Researcher: A tyrosine on a helix, close to a strand with backbone available for pairing, marks this site on a YbgC/FadM family acyl-CoA thioesterase from Nitrospirota.

The target sequence is: MGHILKIRIYYEDTDCGGVVYYANYLRYVERARTEFLESRGVSLRALMDEGVYFVVAEASLKYLSPGRYGDILKIETTVDRVGPASIVFRHAISRDLSGEKLVEATVKLGCVSENMKPLRLRQNVLDAVTKGGGMS

The starting minibinder is: SKRIVGRYSTKMKDGSPVELAVDEDKGMGWTATSTRRNFKEFERIVRAFYRKYKLDMKELDEWLNALSEMLGN

The predicted pose of the binder on its target:
Amino acid sequence: MGHILKIRIYYEDTDCGGVVYYANYLRYVERARTEFLESRGVSLRALMDEGVYFVVAEASLKYLSPGRYGDILKIETTVDRVGPASIVFRHAISRDLSGEKLVEATVKLGCVSENMKPLRLRQNVLDAVTKGGGMS
Amino acid sequence: SKRIVGRYSTKMKDGSPVELAVDEDKGMGWTATSTRRNFKEFERIVRAFYRKYKLDMKELDEWLNALSEMLGN
């Protein structure tokens, strides 16, 4: 199914009016993708040590309502599509307390070598994004 | 719901959509697909929108820098 990451919003995340900077949502969803994969037994560091990298090939973002100082954001990450060398993640960010939708994002990762040549997804990655993962 | 005071909708050369909206409180709604290859065109479109509606260009610069890094530029 999906993965949920919760992030508390501190002053450093916001402008002087307490509104979360738009750029921070990109960082939050990157963390959410990392946690999605790591929670399913995929170590990004181990893949990088083996010459396997993920790069963002496409991003689509919709900012619906601002997050604010003191919010706890709930980031739900799911897999939309899987290709031979790509994964499309969907992220839904809501204010945890109210359920109000704040940001929606779709991010396509491409699997590449350190020379930016396409690589097929490793089997452990495929298992994590296509099967009902849930490694303890 | 807040009143939308500005809109722009287009497709980039590669067919990727860009839809921008700004409400009366200067809240932004973006629906856009940006890639490594179309980033320069995407940046140009969004900067023009921000200038037109006198939005925060410093915040936009930081957002575009973060997006560029994410796309591997």

How do they meet?

Modeller: Every structure and binding effect here is predicted, and none of these binders has been made or tested. That tyrosine, target Y22, touches binder M28 and W63. The binder's third strand runs along target E58 to Y63, while its second helix covers target Y22, A23, L26 and V56. Each design is compared with the best so far, which we call the reference.

Researcher: Is binding preserved with the binder substitution E62→D?

Modeller: Yes, it is predicted to be essentially preserved. Either acid at this helix position only grazes target A23, so shortening it probably matters little. Binder M28 gains a backbone hydrogen bond with target Y63, and binder W30 meets target L61, without evident benefit. The start remains the reference.

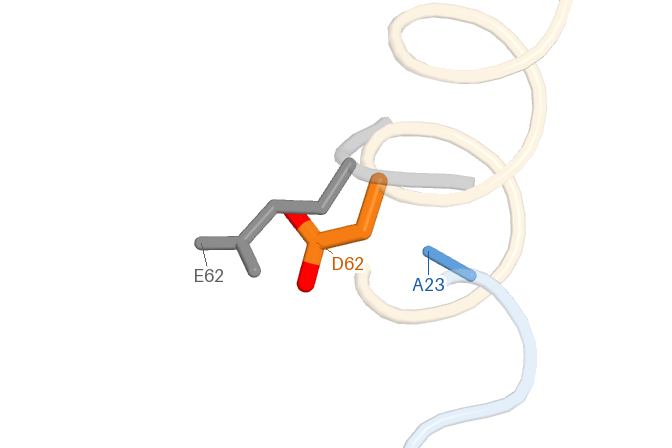
Binder E62→D beside target A23, with the old side chain gray, the new one orange and target residues blue. Dashes in these pictures mark polar contacts in a single prediction; the text follows the consensus of the predictions, so the two can differ.

Researcher: Compared with the reference, does T35→K + L71→N improve binding?

Modeller: No, predicted binding declines. In the reference, binder T35, in a loop, rests against target E58, and binder L71, on the helix, against target V56. The variant cannot be placed reliably, so its contacts offer no explanation.

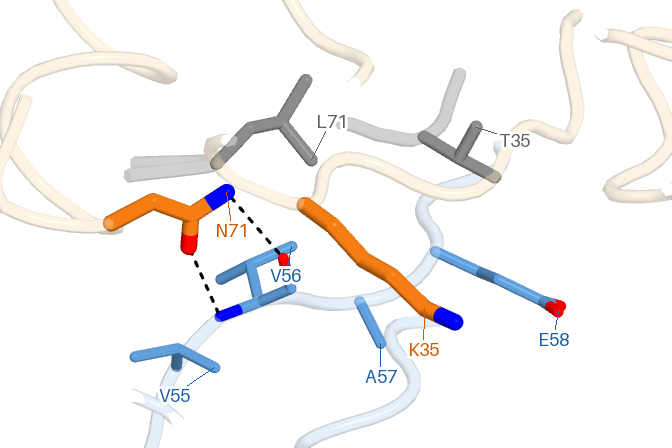
Binder T35→K + L71→N with target V55, V56, A57 and E58.

Researcher: After G27→W + W30→M, how well does the design bind?

Modeller: Far better than before, by prediction, and it becomes the reference. On the binder's third strand, G27 hardly reaches target Y22, whereas tryptophan spreads across target Y22, Y63, L64, S65 and P66. Binder M30 keeps the packing on target Y63, adds a backbone hydrogen bond to it and reaches target L61. Binder T31 and T33 gain contacts with target K62 and S60 respectively, though binder A32 loses its bond to S60 and binder L71 eases off target V56. Burying the broad indole plausibly helps, but the two substitutions share the credit.

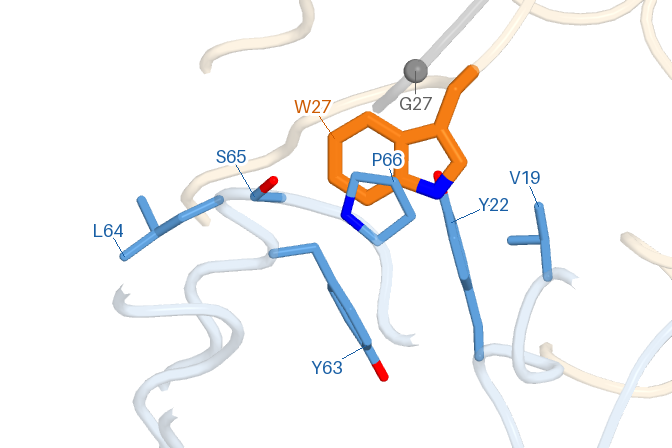
Binder G27→W with target V19, Y22, Y63, L64, S65 and P66.

Researcher: Is binding preserved in the W27→L + L67→M design?

Modeller: No, it is predicted to fall sharply. Binder L27 retains only target Y22 from the tryptophan's patch, and binder M30, T31 and T33 each lose some packing. On the helix, binder M67 adds target A59 to the leucine's L26 and L61. The uncovered patch is a likely cause, though the methionine may contribute.

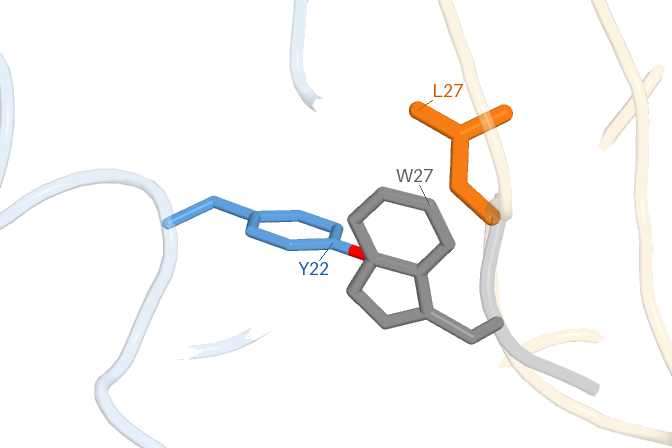
Binder W27→L beside target Y22, with the old binder laid onto the new pose.

Researcher: Does W27→N + W63→M improve on the reference?

Modeller: No, modelled binding is much weaker. Binder N27 holds only target P66. Binder M63 still touches target Y22 and A23, but lacks the tryptophan's packing and hydrogen bond with target Y63. Binder M28 and E59 gain packing on target Y22, while binder A66 and M70 lose target A23 and L26 respectively. Removing both large rings probably leaves this surface poorly covered.

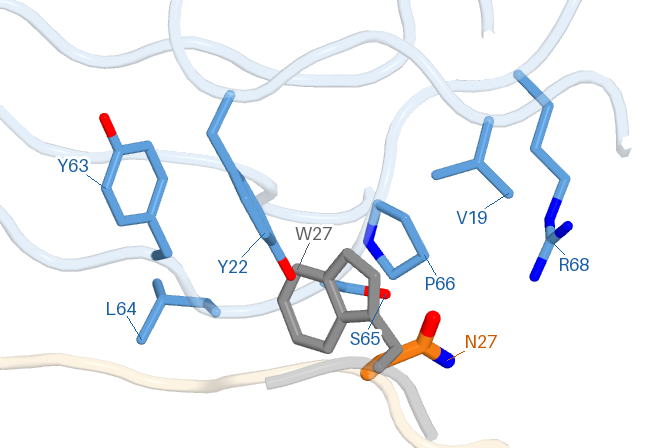
Binder W27→N with target Y22, Y63, L64, S65 and P66.

Researcher: How well does it bind after W27→Y + E59→D?

Modeller: Less well, the prediction suggests. Binder Y27 touches target V19, Y22, S65 and P66 and hydrogen-bonds to the S65 backbone, but gives up target Y63 and L64. On the helix, binder D59 keeps the glutamate's contact with target Y21 while placing its negative charge near target D15. Either the smaller ring or repulsion could be responsible.

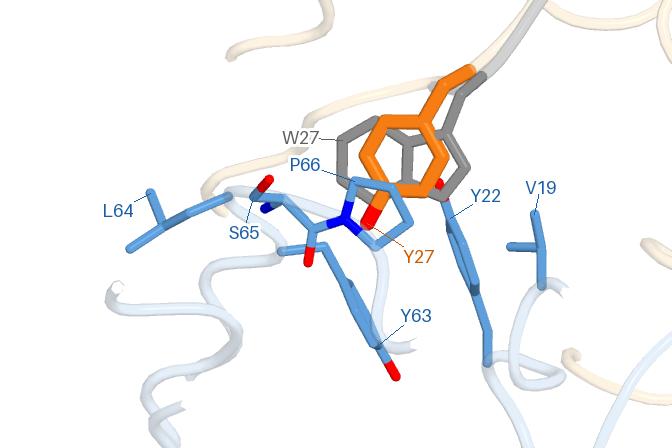
Binder W27→Y with target V19, Y22, Y63, L64, S65 and P66.

Researcher: Does T33→Y preserve binding?

Modeller: No, computed binding is reduced. Both side chains lie against target E58 and S60, but the hydrogen bond moves from S60 to E58. Threonine's branched shape favors strands, so the cost may come from losing that preference or the bond to target S60.

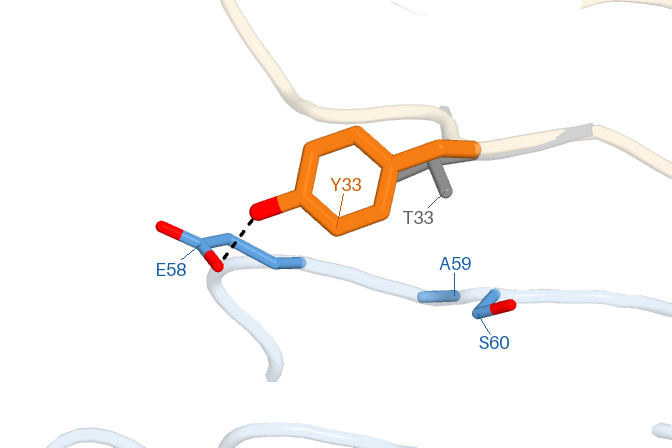
Binder T33→Y with target E58, A59 and S60.

Researcher: Against the reference, is E59→N + L71→I an improvement?

Modeller: No, binding is expected to decline. Binder N59 still rests on target Y21. Binder L71 skims target V56 through A59, while isoleucine skims only V56, and binder A66 comes away from target A23. These small shifts do not clearly explain the decline.

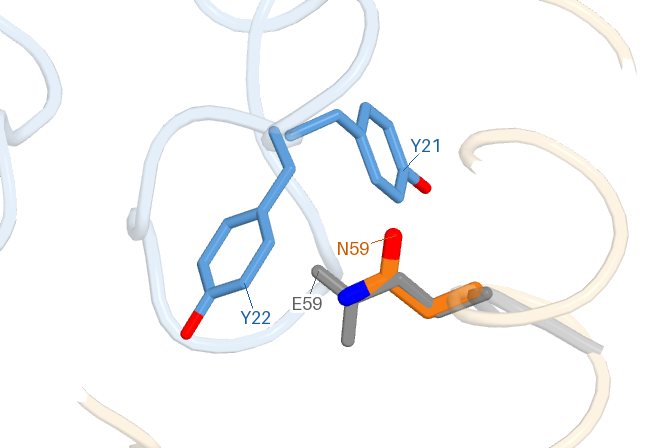
Binder E59→N beside target Y21 and Y22.

Researcher: After W63→F, how well does the design bind?

Modeller: Better than before, as modelled, so this is the new reference. Binder F63 keeps target Y22 and Y63, trading target A23 and the hydrogen bond to Y63 for packing on target L26 and L61. The smaller, wholly nonpolar ring seems to fit better against those leucines.

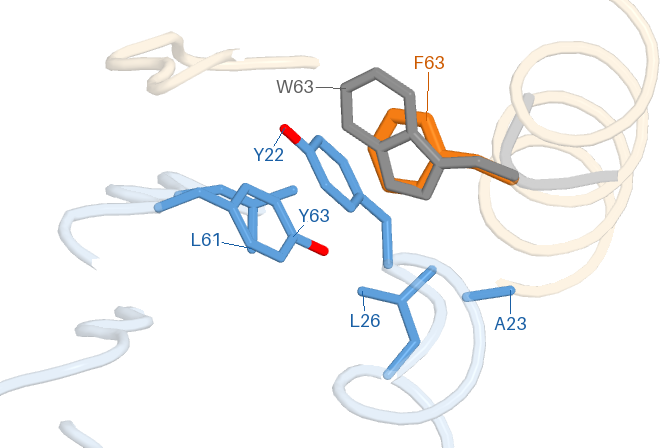
Binder W63→F among target Y22, A23, L26, L61 and Y63.

Researcher: Is binding preserved with L67→F + M70→R?

Modeller: No, a large loss is predicted. Binder F67 extends beyond the leucine's contact with target L26 to A59 and L61. Binder R70 gives up methionine's packing on target L26 and V56, forming a salt bridge with target E30 near the like charge of target R27. Crowding, lost packing or repulsion could each contribute.

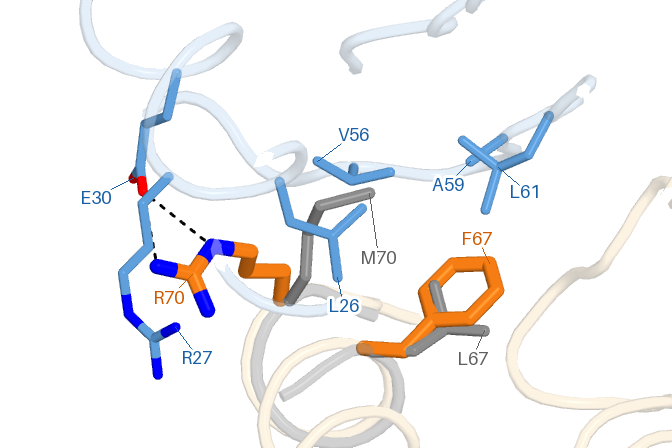
Binder L67→F + M70→R with target L26, R27, E30, V56, A59 and L61.

Researcher: Does W27→I + G29→W bind better than the reference?

Modeller: No, predicted binding drops steeply. Binder I27 keeps only target P66 from the indole's patch. Binder G29 lightly touches target Y22 and Y63, and its replacement merely brushes target Y63 and L64. A tryptophan at this point on the strand apparently cannot stand in for the one removed.

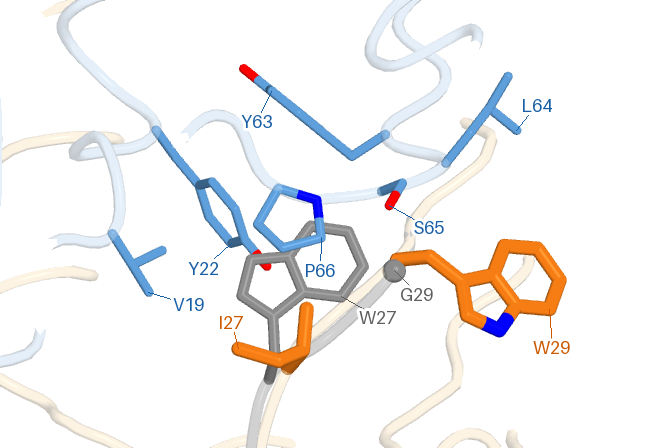
Binder W27→I + G29→W with target Y22, Y63, L64, S65 and P66.

Researcher: How does binding fare after G29→I + M30→F?

Modeller: It is expected to be far weaker. Binder I29 only grazes target Y63 and L64, and binder F30 keeps methionine's packing and backbone bond with target Y63. The contacts do not explain the loss, although the added bulk might strain the strand.

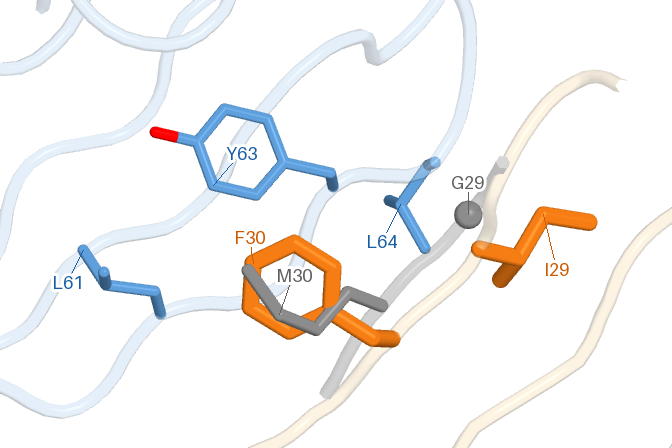
Binder G29→I + M30→F with target L61, Y63 and L64.

Researcher: Does the E59→F + L67→V design preserve binding?

Modeller: No, it is reduced in the prediction. Binder F59 adds target Y22 to the existing contact with Y21. However, the shorter binder V67 scarcely reaches target L26, and binder F63 loses that leucine too. Poorer coverage of target L26 may outweigh the extra aromatic contact.

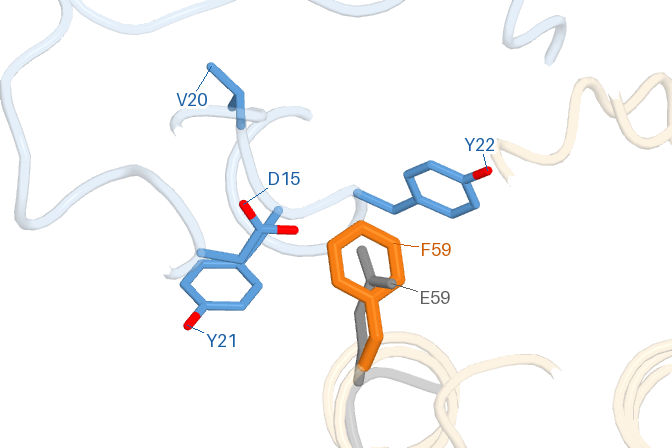
Binder E59→F with target D15, V20, Y21 and Y22.

Researcher: Compared with the reference, does M70→R alone improve binding?

Modeller: No, computed binding is on a par, and the reference stays. Here binder R70 packs against target L26 and V56 as methionine does, and adds a backbone hydrogen bond with V56. Its salt bridge with target E30 may offset repulsion from target R27. Since arginine alone is tolerated, the large loss with L67→F + M70→R points to the phenylalanine, at least in that pairing.

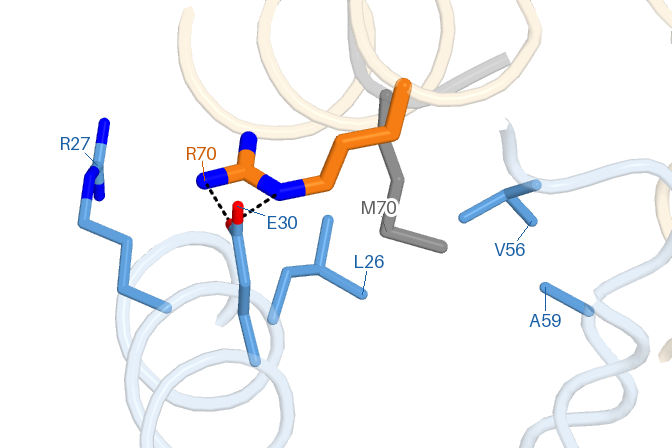
Binder M70→R with target L26, R27, E30, V56 and A59.

Researcher: After T31→E + S34→V, how well does it bind?

Modeller: Better, by prediction, and both substitutions enter the reference. Binder E31 lies against target K62 as threonine does, binder V34 keeps serine's backbone bond with target A59, and binder L71 regains packing on target V56. Glutamate may complement the lysine's charge, although no salt bridge appears, and valine may steady the strand. Their effects cannot be separated.

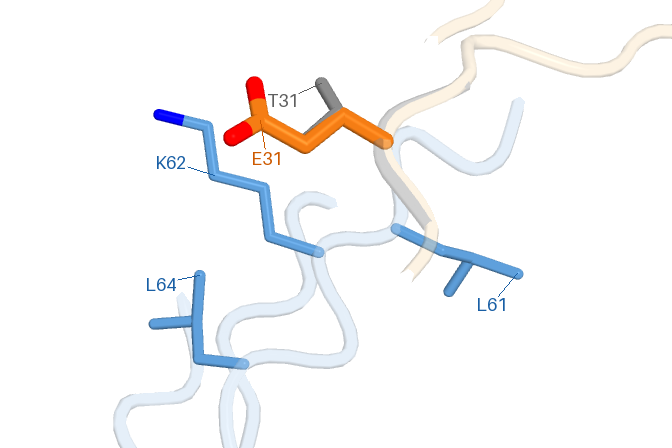
Binder T31→E with target L61, K62 and L64.

Researcher: Is binding preserved with M70→F?

Modeller: Yes, modelled binding is essentially unchanged, and the reference keeps methionine. Binder F70 retains target L26 and V56 and adds target V29, A59 and V107, while binder R36 hydrogen-bonds to the target V56 backbone. Binder T33 and L71 lose packing on target S60 and V56 respectively, so gains and losses may cancel.

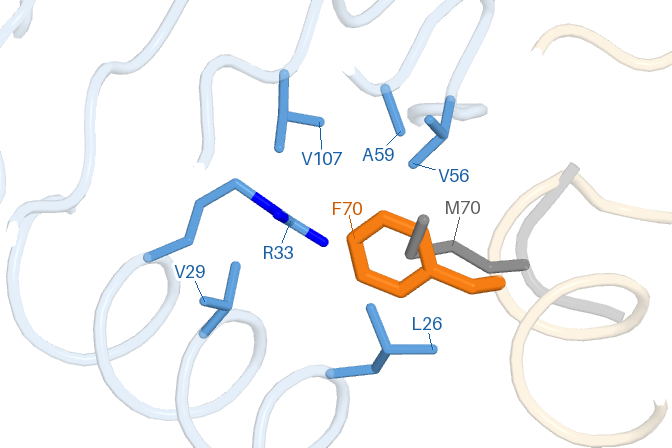
Binder M70→F with target L26, V29, R33, V56, A59 and V107.

Researcher: Does V34→R + L67→F improve on the reference?

Modeller: No, predicted binding declines greatly. Binder R34 keeps the backbone bond with target A59. Binder F67 again reaches past target L26 to A59 and L61, while binder L71 loses target V56. Both designs containing F67 fare badly, suggesting that the ring is too bulky there, though the arginine may also cost something.

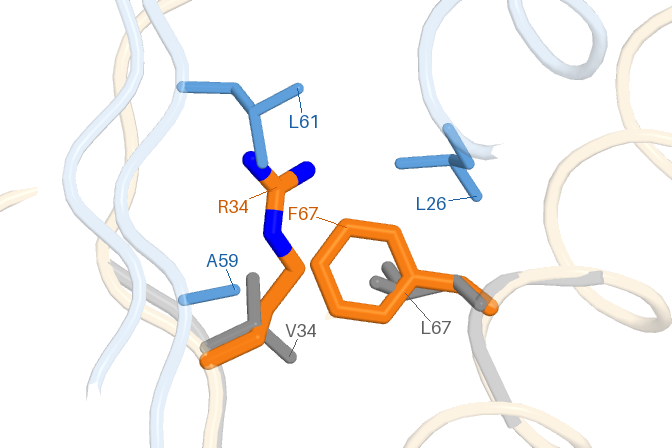
Binder V34→R + L67→F with target L26, A59 and L61.

Researcher: Which design comes out best overall?

Modeller: The one carrying G27→W + W30→M + T31→E + S34→V + W63→F. It is predicted to bind far better than the start, with a confidently modelled interface.

Its sequence is: SKRIVGRYSTKMKDGSPVELAVDEDKWMGMEATVTRRNFKEFERIVRAFYRKYKLDMKELDEFLNALSEMLGN

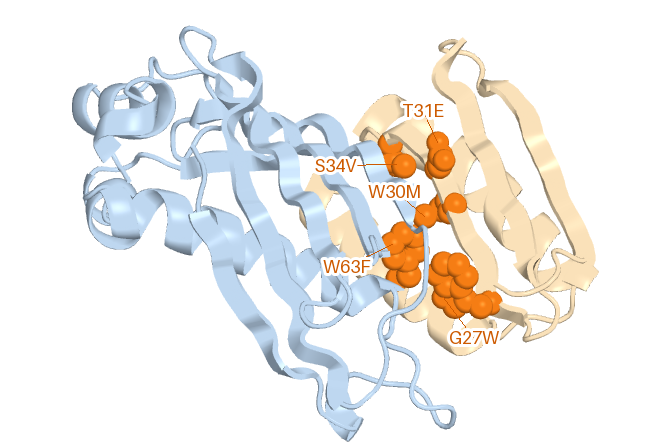
The final complex, with the target pale blue, the binder pale orange and side chains that differ from the start as orange spheres.

Researcher: What does this target want from a binder?

Modeller: The predictions favor a paired strand beside a closely fitting nonpolar helix. Binder M30, A32 and V34 make backbone hydrogen bonds with target Y63, L61 and A59 respectively. Tryptophan at binder position 27 covers target Y22 and the stretch from Y63 to P66, with binder M28 also holding Y22. Threonine suits binder position 33, beside target S60, and binder E31 and V34 are favored as a pair.

On the binder's helix, the predictions prefer phenylalanine to tryptophan at 63 and favor keeping leucine at 67, both against target L26. Binder position 70 accepts methionine, arginine or phenylalanine, each able to reach target L26 and V56.

The binder changes to avoid are tyrosine at 33 and, less certainly because they come paired with other substitutions, smaller replacements for W27, bulk at 29, and phenylalanine at 67. Touching more of the target does not by itself improve predicted binding.